# Nanobody mutations at a mixed polar and nonpolar site on ribosomal protein uL24

The site on bacterial large ribosomal subunit protein uL24 posed a problem of mixed chemistry. Its strands and loops set leucine, isoleucine and proline among charged and polar residues, so a binder had to cover nonpolar surface while leaving polar groups with partners or access to water.

Target sequence: MKVKKGDLVKVIAGKDKGKEGKVLRVIPKENKVIVENVRIVKRHQRPTQRLREGGIIEREAPIDASNVMVICPSCNKPTRIGYRFMEEKKVRFCKKCGEIVDKV

Starting nanobody sequence: QVQLQESGGGLVQPGGSLRLSCAASGSLSSLNIMGWYRQVPGKERELVATISNRGVTNFADSARGRFTISRGNAKNTVYLQMNNLKPEDTAVYYCWSRDFGYSAYQTWGQGTQVTVSS

This is the structural model for those sequences.
Amino acid sequence: MKVKKGDLVKVIAGKDKGKEGKVLRVIPKENKVIVENVRIVKRHQRPTQRLREGGIIEREAPIDASNVMVICPSCNKPTRIGYRFMEEKKVRFCKKCGEIVDKV
Amino acid sequence: QVQLQESGGGLVQPGGSLRLSCAASGSLSSLNIMGWYRQVPGKERELVATISNRGVTNFADSARGRFTISRGNAKNTVYLQMNNLKPEDTAVYYCWSRDFGYSAYQTWGQGTQVTVSS
Repeated sequence: MKVKKGDLVKVIAGKDKGKEGKVLRVIPKENKVIVENVRIVKRHQRPTQRLREGGIIEREAPIDASNVMVICPSCNKPTRIGYRFMEEKKVRFCKKCGEIVDKV
Repeated sequence: QVQLQESGGGLVQPGGSLRLSCAASGSLSSLNIMGWYRQVPGKERELVATISNRGVTNFADSARGRFTISRGNAKNTVYLQMNNLKPEDTAVYYCWSRDFGYSAYQTWGQGTQVTVSS
């Protein structure tokens, strides 16, 4: 997937359009991502050993990866991602400023 | 967490120059951006300029060509050189940072007033 765990993304479609958050998890098989503070849903939590009194909790639900854009850590703009090889390693680059997006 | 401290604001005549400084205290990850926004009363804060820790700059159209942005050697200090200042540049200037590390926080300074008036 173009989006990786730890990326900062902007939601570009749907009810959460305009929100920014870190990617907490990617679900490659479904082309979905879980983004911090995006698509908060209420879930009924059953009692467990750690949580003896169940209740309603709020958690981020998966959203389609096509609904987010990576925010480039060099130009701070939502961007499409390209790929190039550097020393035989495939890296992501920002299509707006040309800089490498990967954290290394 | 990072704290930002601005300095260098003041009163200047049209056509004059000012240099704003911003020092970050605390730790920034190896992947961060610092920069400046400004706000005129009654309006939203607007971007002026940003610079990444790798030296990539970005300028608002109103600043391009008149302002330059740089980082100090330790990369925890950012400077905005403002030349050929105009009355419409009058605003409160805020230092801003975004850390793209594991915390992903934006941080704002307290602001410094820049007034361009004859």

All structures and binding effects were computed, and none was tested experimentally. Residues were numbered sequentially along each chain, without an antibody numbering scheme. Each mutant was compared with the working design, the best one so far, and all mutations were in the binder.

## L31I+S52R+R54K+F100Y

This mutant was inferior by the score. Originally, binder Leu31 and Phe100 both touched target Pro73, binder Ser52 met target Ser74, and binder Arg54 hydrogen-bonded to the backbone of target Ile100. The mutant could not be placed reliably, and no single mutation could be blamed.

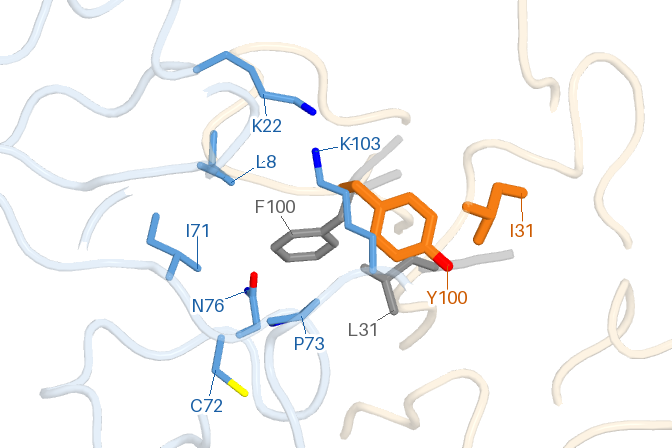
F100Y and L31I are overlaid on the earlier pose near target Leu8, Pro73 and Lys103, with old side chains gray, new ones orange and target residues blue. Each close-up shows one of several predicted models, with close polar atoms joined by dashes; only those that persist from model to model count as bonds in the text.

## L31Y+R98K+F100G+G101E

Computed binding went down sharply, and no dependable pose emerged. Binder Phe100 in CDR3 had covered target Leu8, Ile71, Cys72 and Pro73. Glycine probably left this largely nonpolar patch bare, although the accompanying mutations may also have contributed.

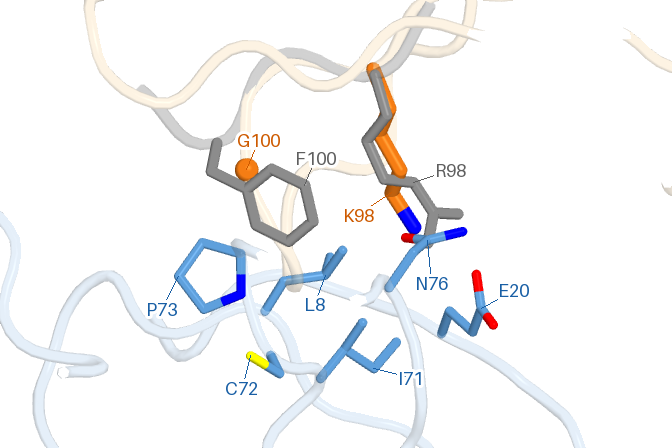
F100G and R98K are overlaid on the earlier pose near target Leu8, Glu20, Ile71 and Asn76.

## R98P

R98P alone was far inferior by the score. Binder Arg98 had lain against target Leu8, formed a salt bridge with Glu20 and hydrogen-bonded to Asn76. Proline could supply neither polar interaction and may have distorted CDR3, but the mutant's placement was uncertain.

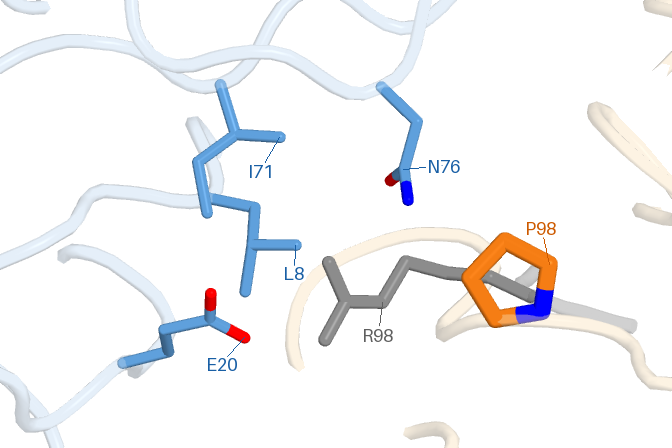
R98P is overlaid on the earlier pose beside target Leu8, Glu20, Ile71 and Asn76.

## L31V

Computed binding was essentially unchanged. Binder Leu31 in CDR1 had rested against target Pro73 and Lys103, whereas the shorter valine only grazed Pro73. New contacts may have compensated: the backbone of binder Tyr102 hydrogen-bonded to target Lys22, and binder Ala104 met target Leu8. The mutation was not kept.

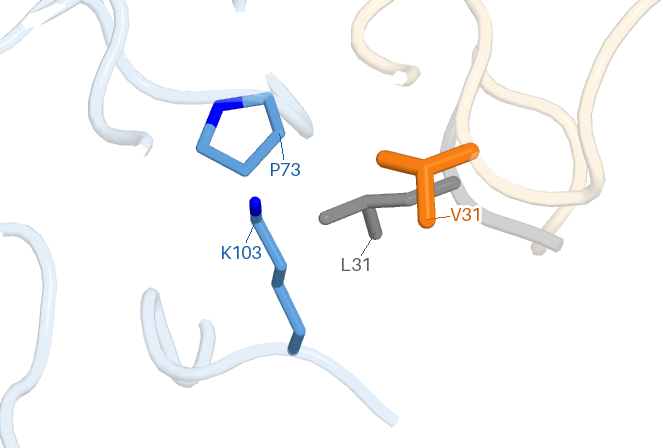
L31V is shown with target Pro73 and Lys103.

## L31N+S52T+R54G+F100V

This combination proved far inferior by the score and gave no reliable complex. Around target Pro73, it replaced binder Leu31 with a polar amide and binder Phe100 with a much shorter side chain. Reduced nonpolar coverage was a plausible cause, though inseparable from the CDR2 mutations.

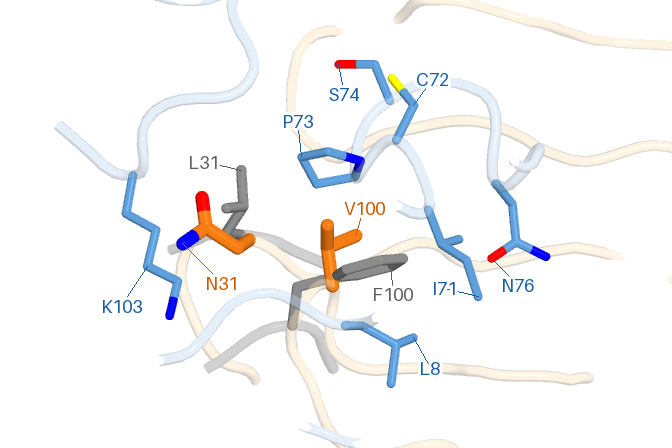
F100V and L31N are overlaid on the earlier pose near target Leu8, Ile71, Pro73 and Lys103.

## S52Y

With S52Y, computed binding went down steeply. The small binder Ser52 had sat directly against target Ser74. No trustworthy pose was found with tyrosine, suggesting that its ring was too bulky to fit beside this target loop.

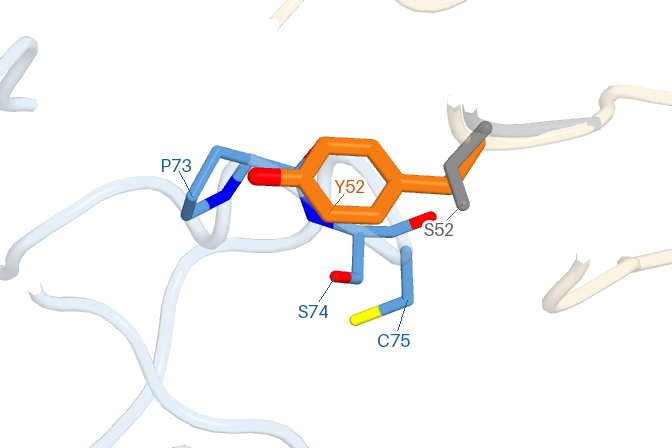
S52Y is overlaid on the earlier pose beside target Pro73, Ser74 and Cys75.

## I33M+S52T+G101R+A104I

By the score, this mutant was far inferior. Binder Ile33 and Ser52 had contacted the target loop around Ser74, while binder Ala104 and the Gly101 backbone had engaged target Lys22. Added bulk, or arginine's charge near that lysine, may have interfered, but the new contacts could not be established.

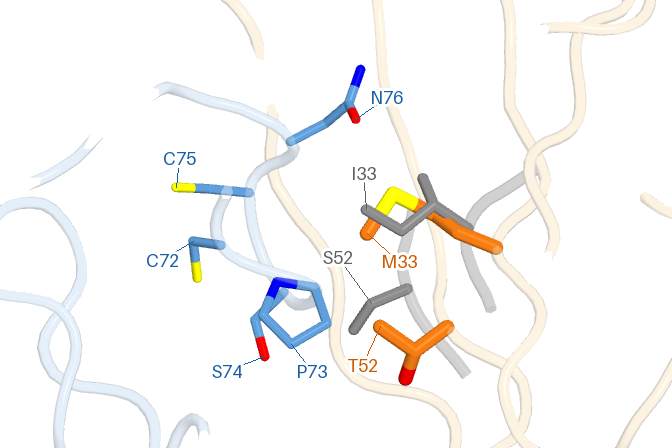
I33M and S52T are shown with target residues Cys72 through Asn76.

## I33G

Computed binding went far down with I33G. Binder Ile33 had spanned target Pro73, Ser74 and Asn76. Removing its side chain probably left a gap and loosened CDR1, although no dependable pose was available to confirm this.

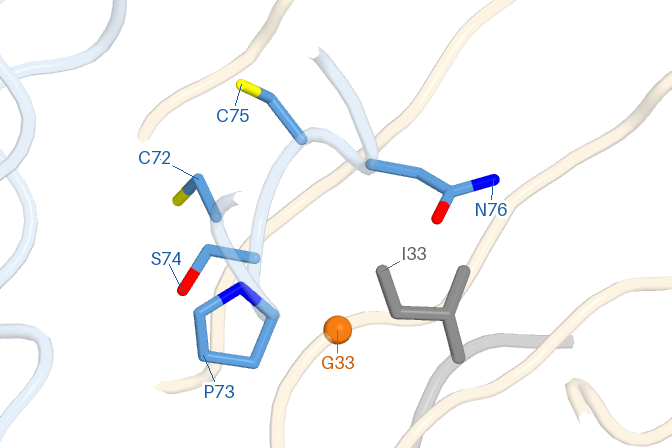
I33G is shown beside target residues Cys72 through Asn76.

## I33T+R54K+N58D+F100Y

This mutant was far inferior by the score, and its pose was unresolved. The mutations altered binder Arg54 and Asn58, which had hydrogen-bonded to the target's Ile100 backbone and Lys77, respectively. They also added hydroxyls near target Pro73, which may have been costly to bury. The starting sequence remained the working design.

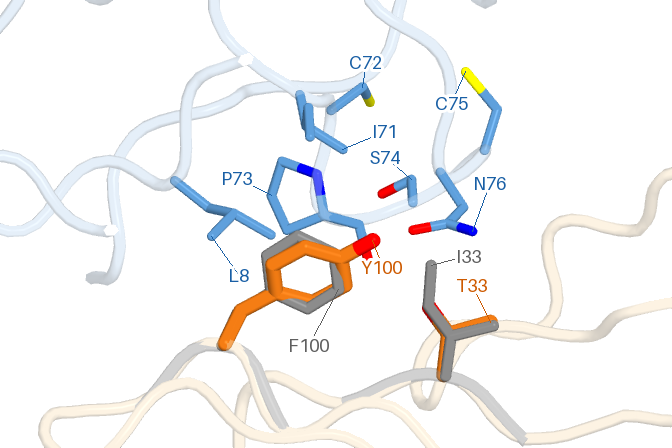
F100Y and I33T are overlaid on the earlier pose near target Leu8, Pro73, Ser74 and Asn76.

## S30D+L31F+I33L+Y105T

Computed binding went up, and this mutant became the working design. Binder Ser30 had lacked a steady partner, whereas Asp30 formed a salt bridge with target Lys103. Binder Phe31 kept the contacts with target Pro73 and Lys103, and binder Leu33 retained target Ser74 and Asn76 but lost Pro73. Binder position 105 made no lasting contact before or after.

Elsewhere, binder Asn58 gained a hydrogen bond to the backbone of target Ser74, while binder Ser52 lost its packing there. Charge pairing and a broader nonpolar face beside target Lys103 plausibly helped, but none of these mutations was tested alone.

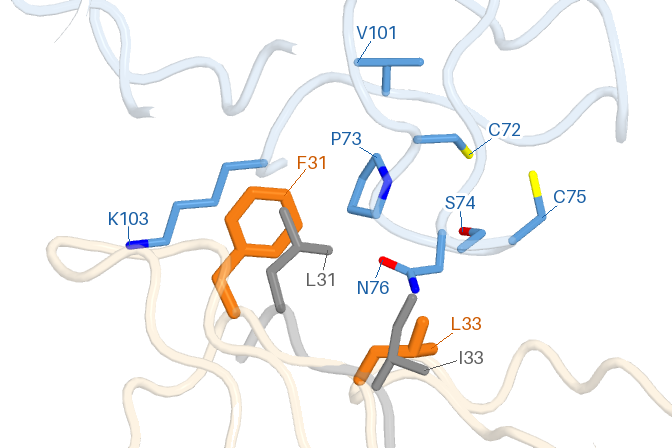
I33L and L31F are shown with target Pro73, Ser74, Asn76 and Lys103.

## F100T

F100T was far inferior to the new working design by the score. Binder Phe100 had still covered target Leu8, Ile71, Cys72 and Pro73. Threonine gave no reliable pose and was probably too small and polar to replace the ring.

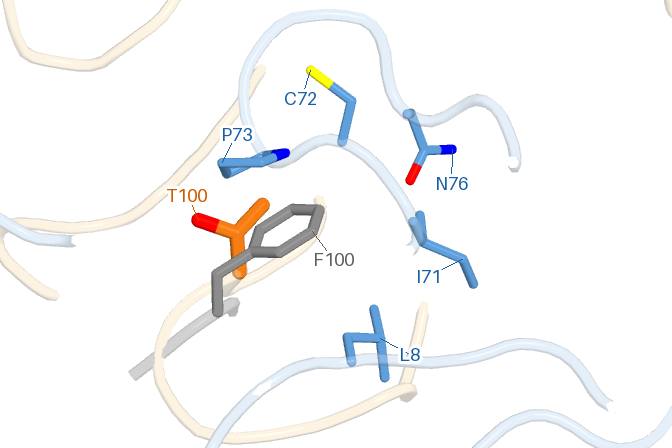
F100T is shown with target Leu8, Ile71, Cys72, Pro73 and Asn76.

## S52Y in the S30D+L31F+I33L+Y105T background

Computed binding again went down sharply, leaving the placement uncertain. Binder Ser52 had only brushed target Pro73 in this background, so there was little direct contact to lose. The result pointed instead to a lack of room for tyrosine.

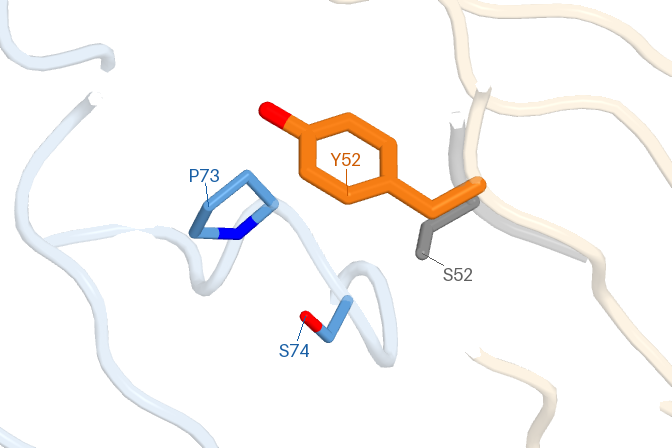
S52Y is shown next to target Pro73 and Ser74.

## R54W

The R54W mutant was far inferior by the score. Binder Arg54 had hydrogen-bonded to the backbone of target Ile100 and Asp102, whereas tryptophan found no stable partner. The backbone bond from binder Gly101 to target Lys22 also disappeared. These losses apparently outweighed new packing of binder Leu33 against target Pro73 and new hydrogen bonds from binder Tyr37 and Thr50 to target Asn76 and the Ser74 backbone, respectively.

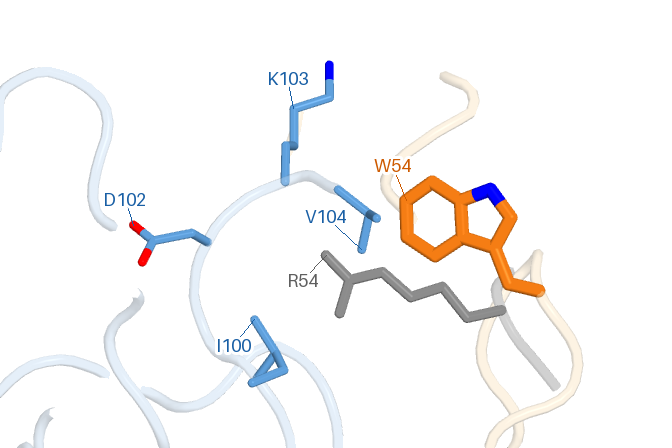
R54W is shown with target Ile100, Asp102, Lys103 and Val104.

## F100D

Computed binding went down by a large margin, and the mutant could not be positioned with confidence. In place of binder Phe100, aspartate would have brought a charge against target Leu8 and Ile71, probably losing both hydration and nonpolar contact.

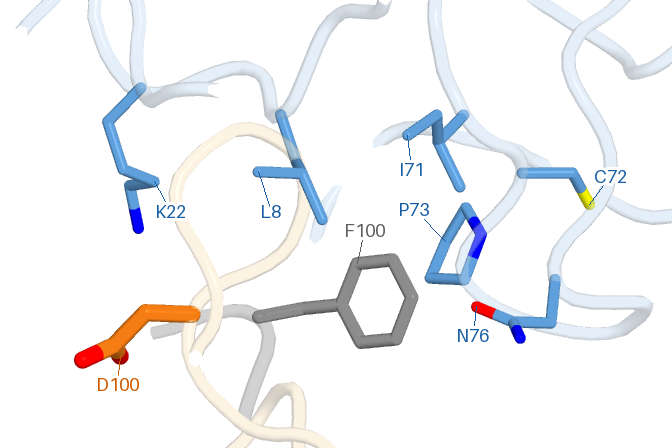
F100D is overlaid on the earlier pose near target Leu8, Lys22, Ile71 and Pro73.

## L33N+V56Y+F100L+G101Y

These mutations together were far inferior by the score. They removed the ring of binder Phe100, made binder position 33 polar, and enlarged binder Val56, beside target Ser74 and Glu99, and binder Gly101, beside target Lys22. Without a credible pose, lost packing could not be distinguished from crowding.

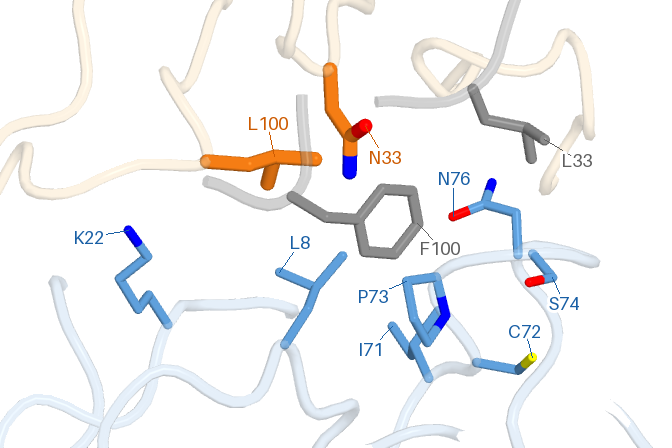
F100L and L33N are shown with target Leu8, Ile71, Pro73, Ser74 and Asn76.

## N53H

N53H was superior by the score and was kept. Binder Asn53 had made no steady contact, and histidine only brushed target Lys103. Binder Ser52 regained its packing against target Ser74, while binder Arg54 lost its hydrogen bond to the backbone of target Asp102. These small shifts did not clearly explain the gain.

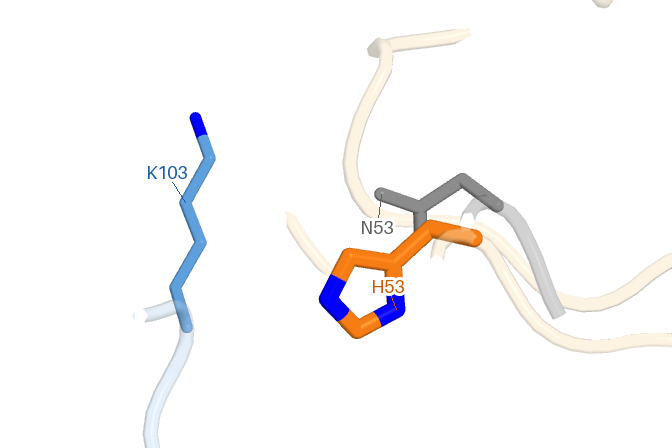
N53H is shown beside target Lys103.

## The final design and the preferences of the site

The best design overall carried S30D+L31F+I33L+N53H+Y105T. It was far superior to the start by the score, and its interface was predicted with moderate confidence.

Final sequence: QVQLQESGGGLVQPGGSLRLSCAASGSLSDFNLMGWYRQVPGKERELVATISHRGVTNFADSARGRFTISRGNAKNTVYLQMNNLKPEDTAVYYCWSRDFGYSATQTWGQGTQVTVSS

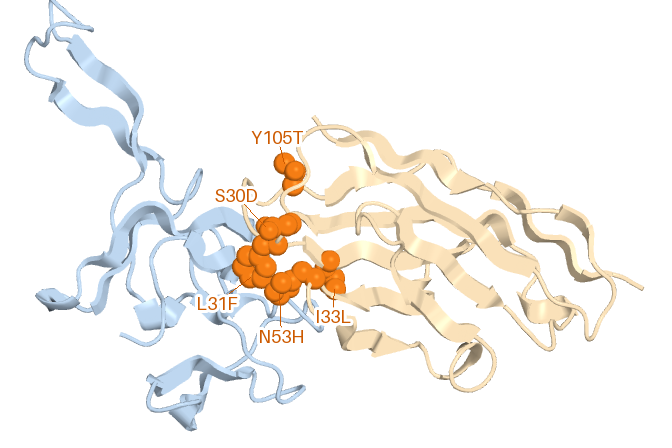
The whole final complex is shown with the target pale blue, the binder pale orange and side chains that differ from the start as orange spheres.

The predictions favored a CDR3 with a large nonpolar ring, Phe100, over target Leu8, Ile71, Cys72 and Pro73, and a long cation, Arg98, reaching target Glu20 and Asn76. Binder Trp96, Val56 and the Gly101 backbone added contacts with target Asn76, Ser74 and Lys22, respectively. In CDR1, the favored combination placed acidic Asp30 and aromatic Phe31 beside target Lys103, with an aliphatic residue at binder position 33 against the target loop. In CDR2, the predictions preferred a small Ser52, histidine over asparagine at 53, and arginine over tryptophan at 54, although Arg54 was not among the final design's firm contacts. They argued against small polar or acidic side chains at binder position 100, proline at 98, glycine at 33 and a bulky ring at 52.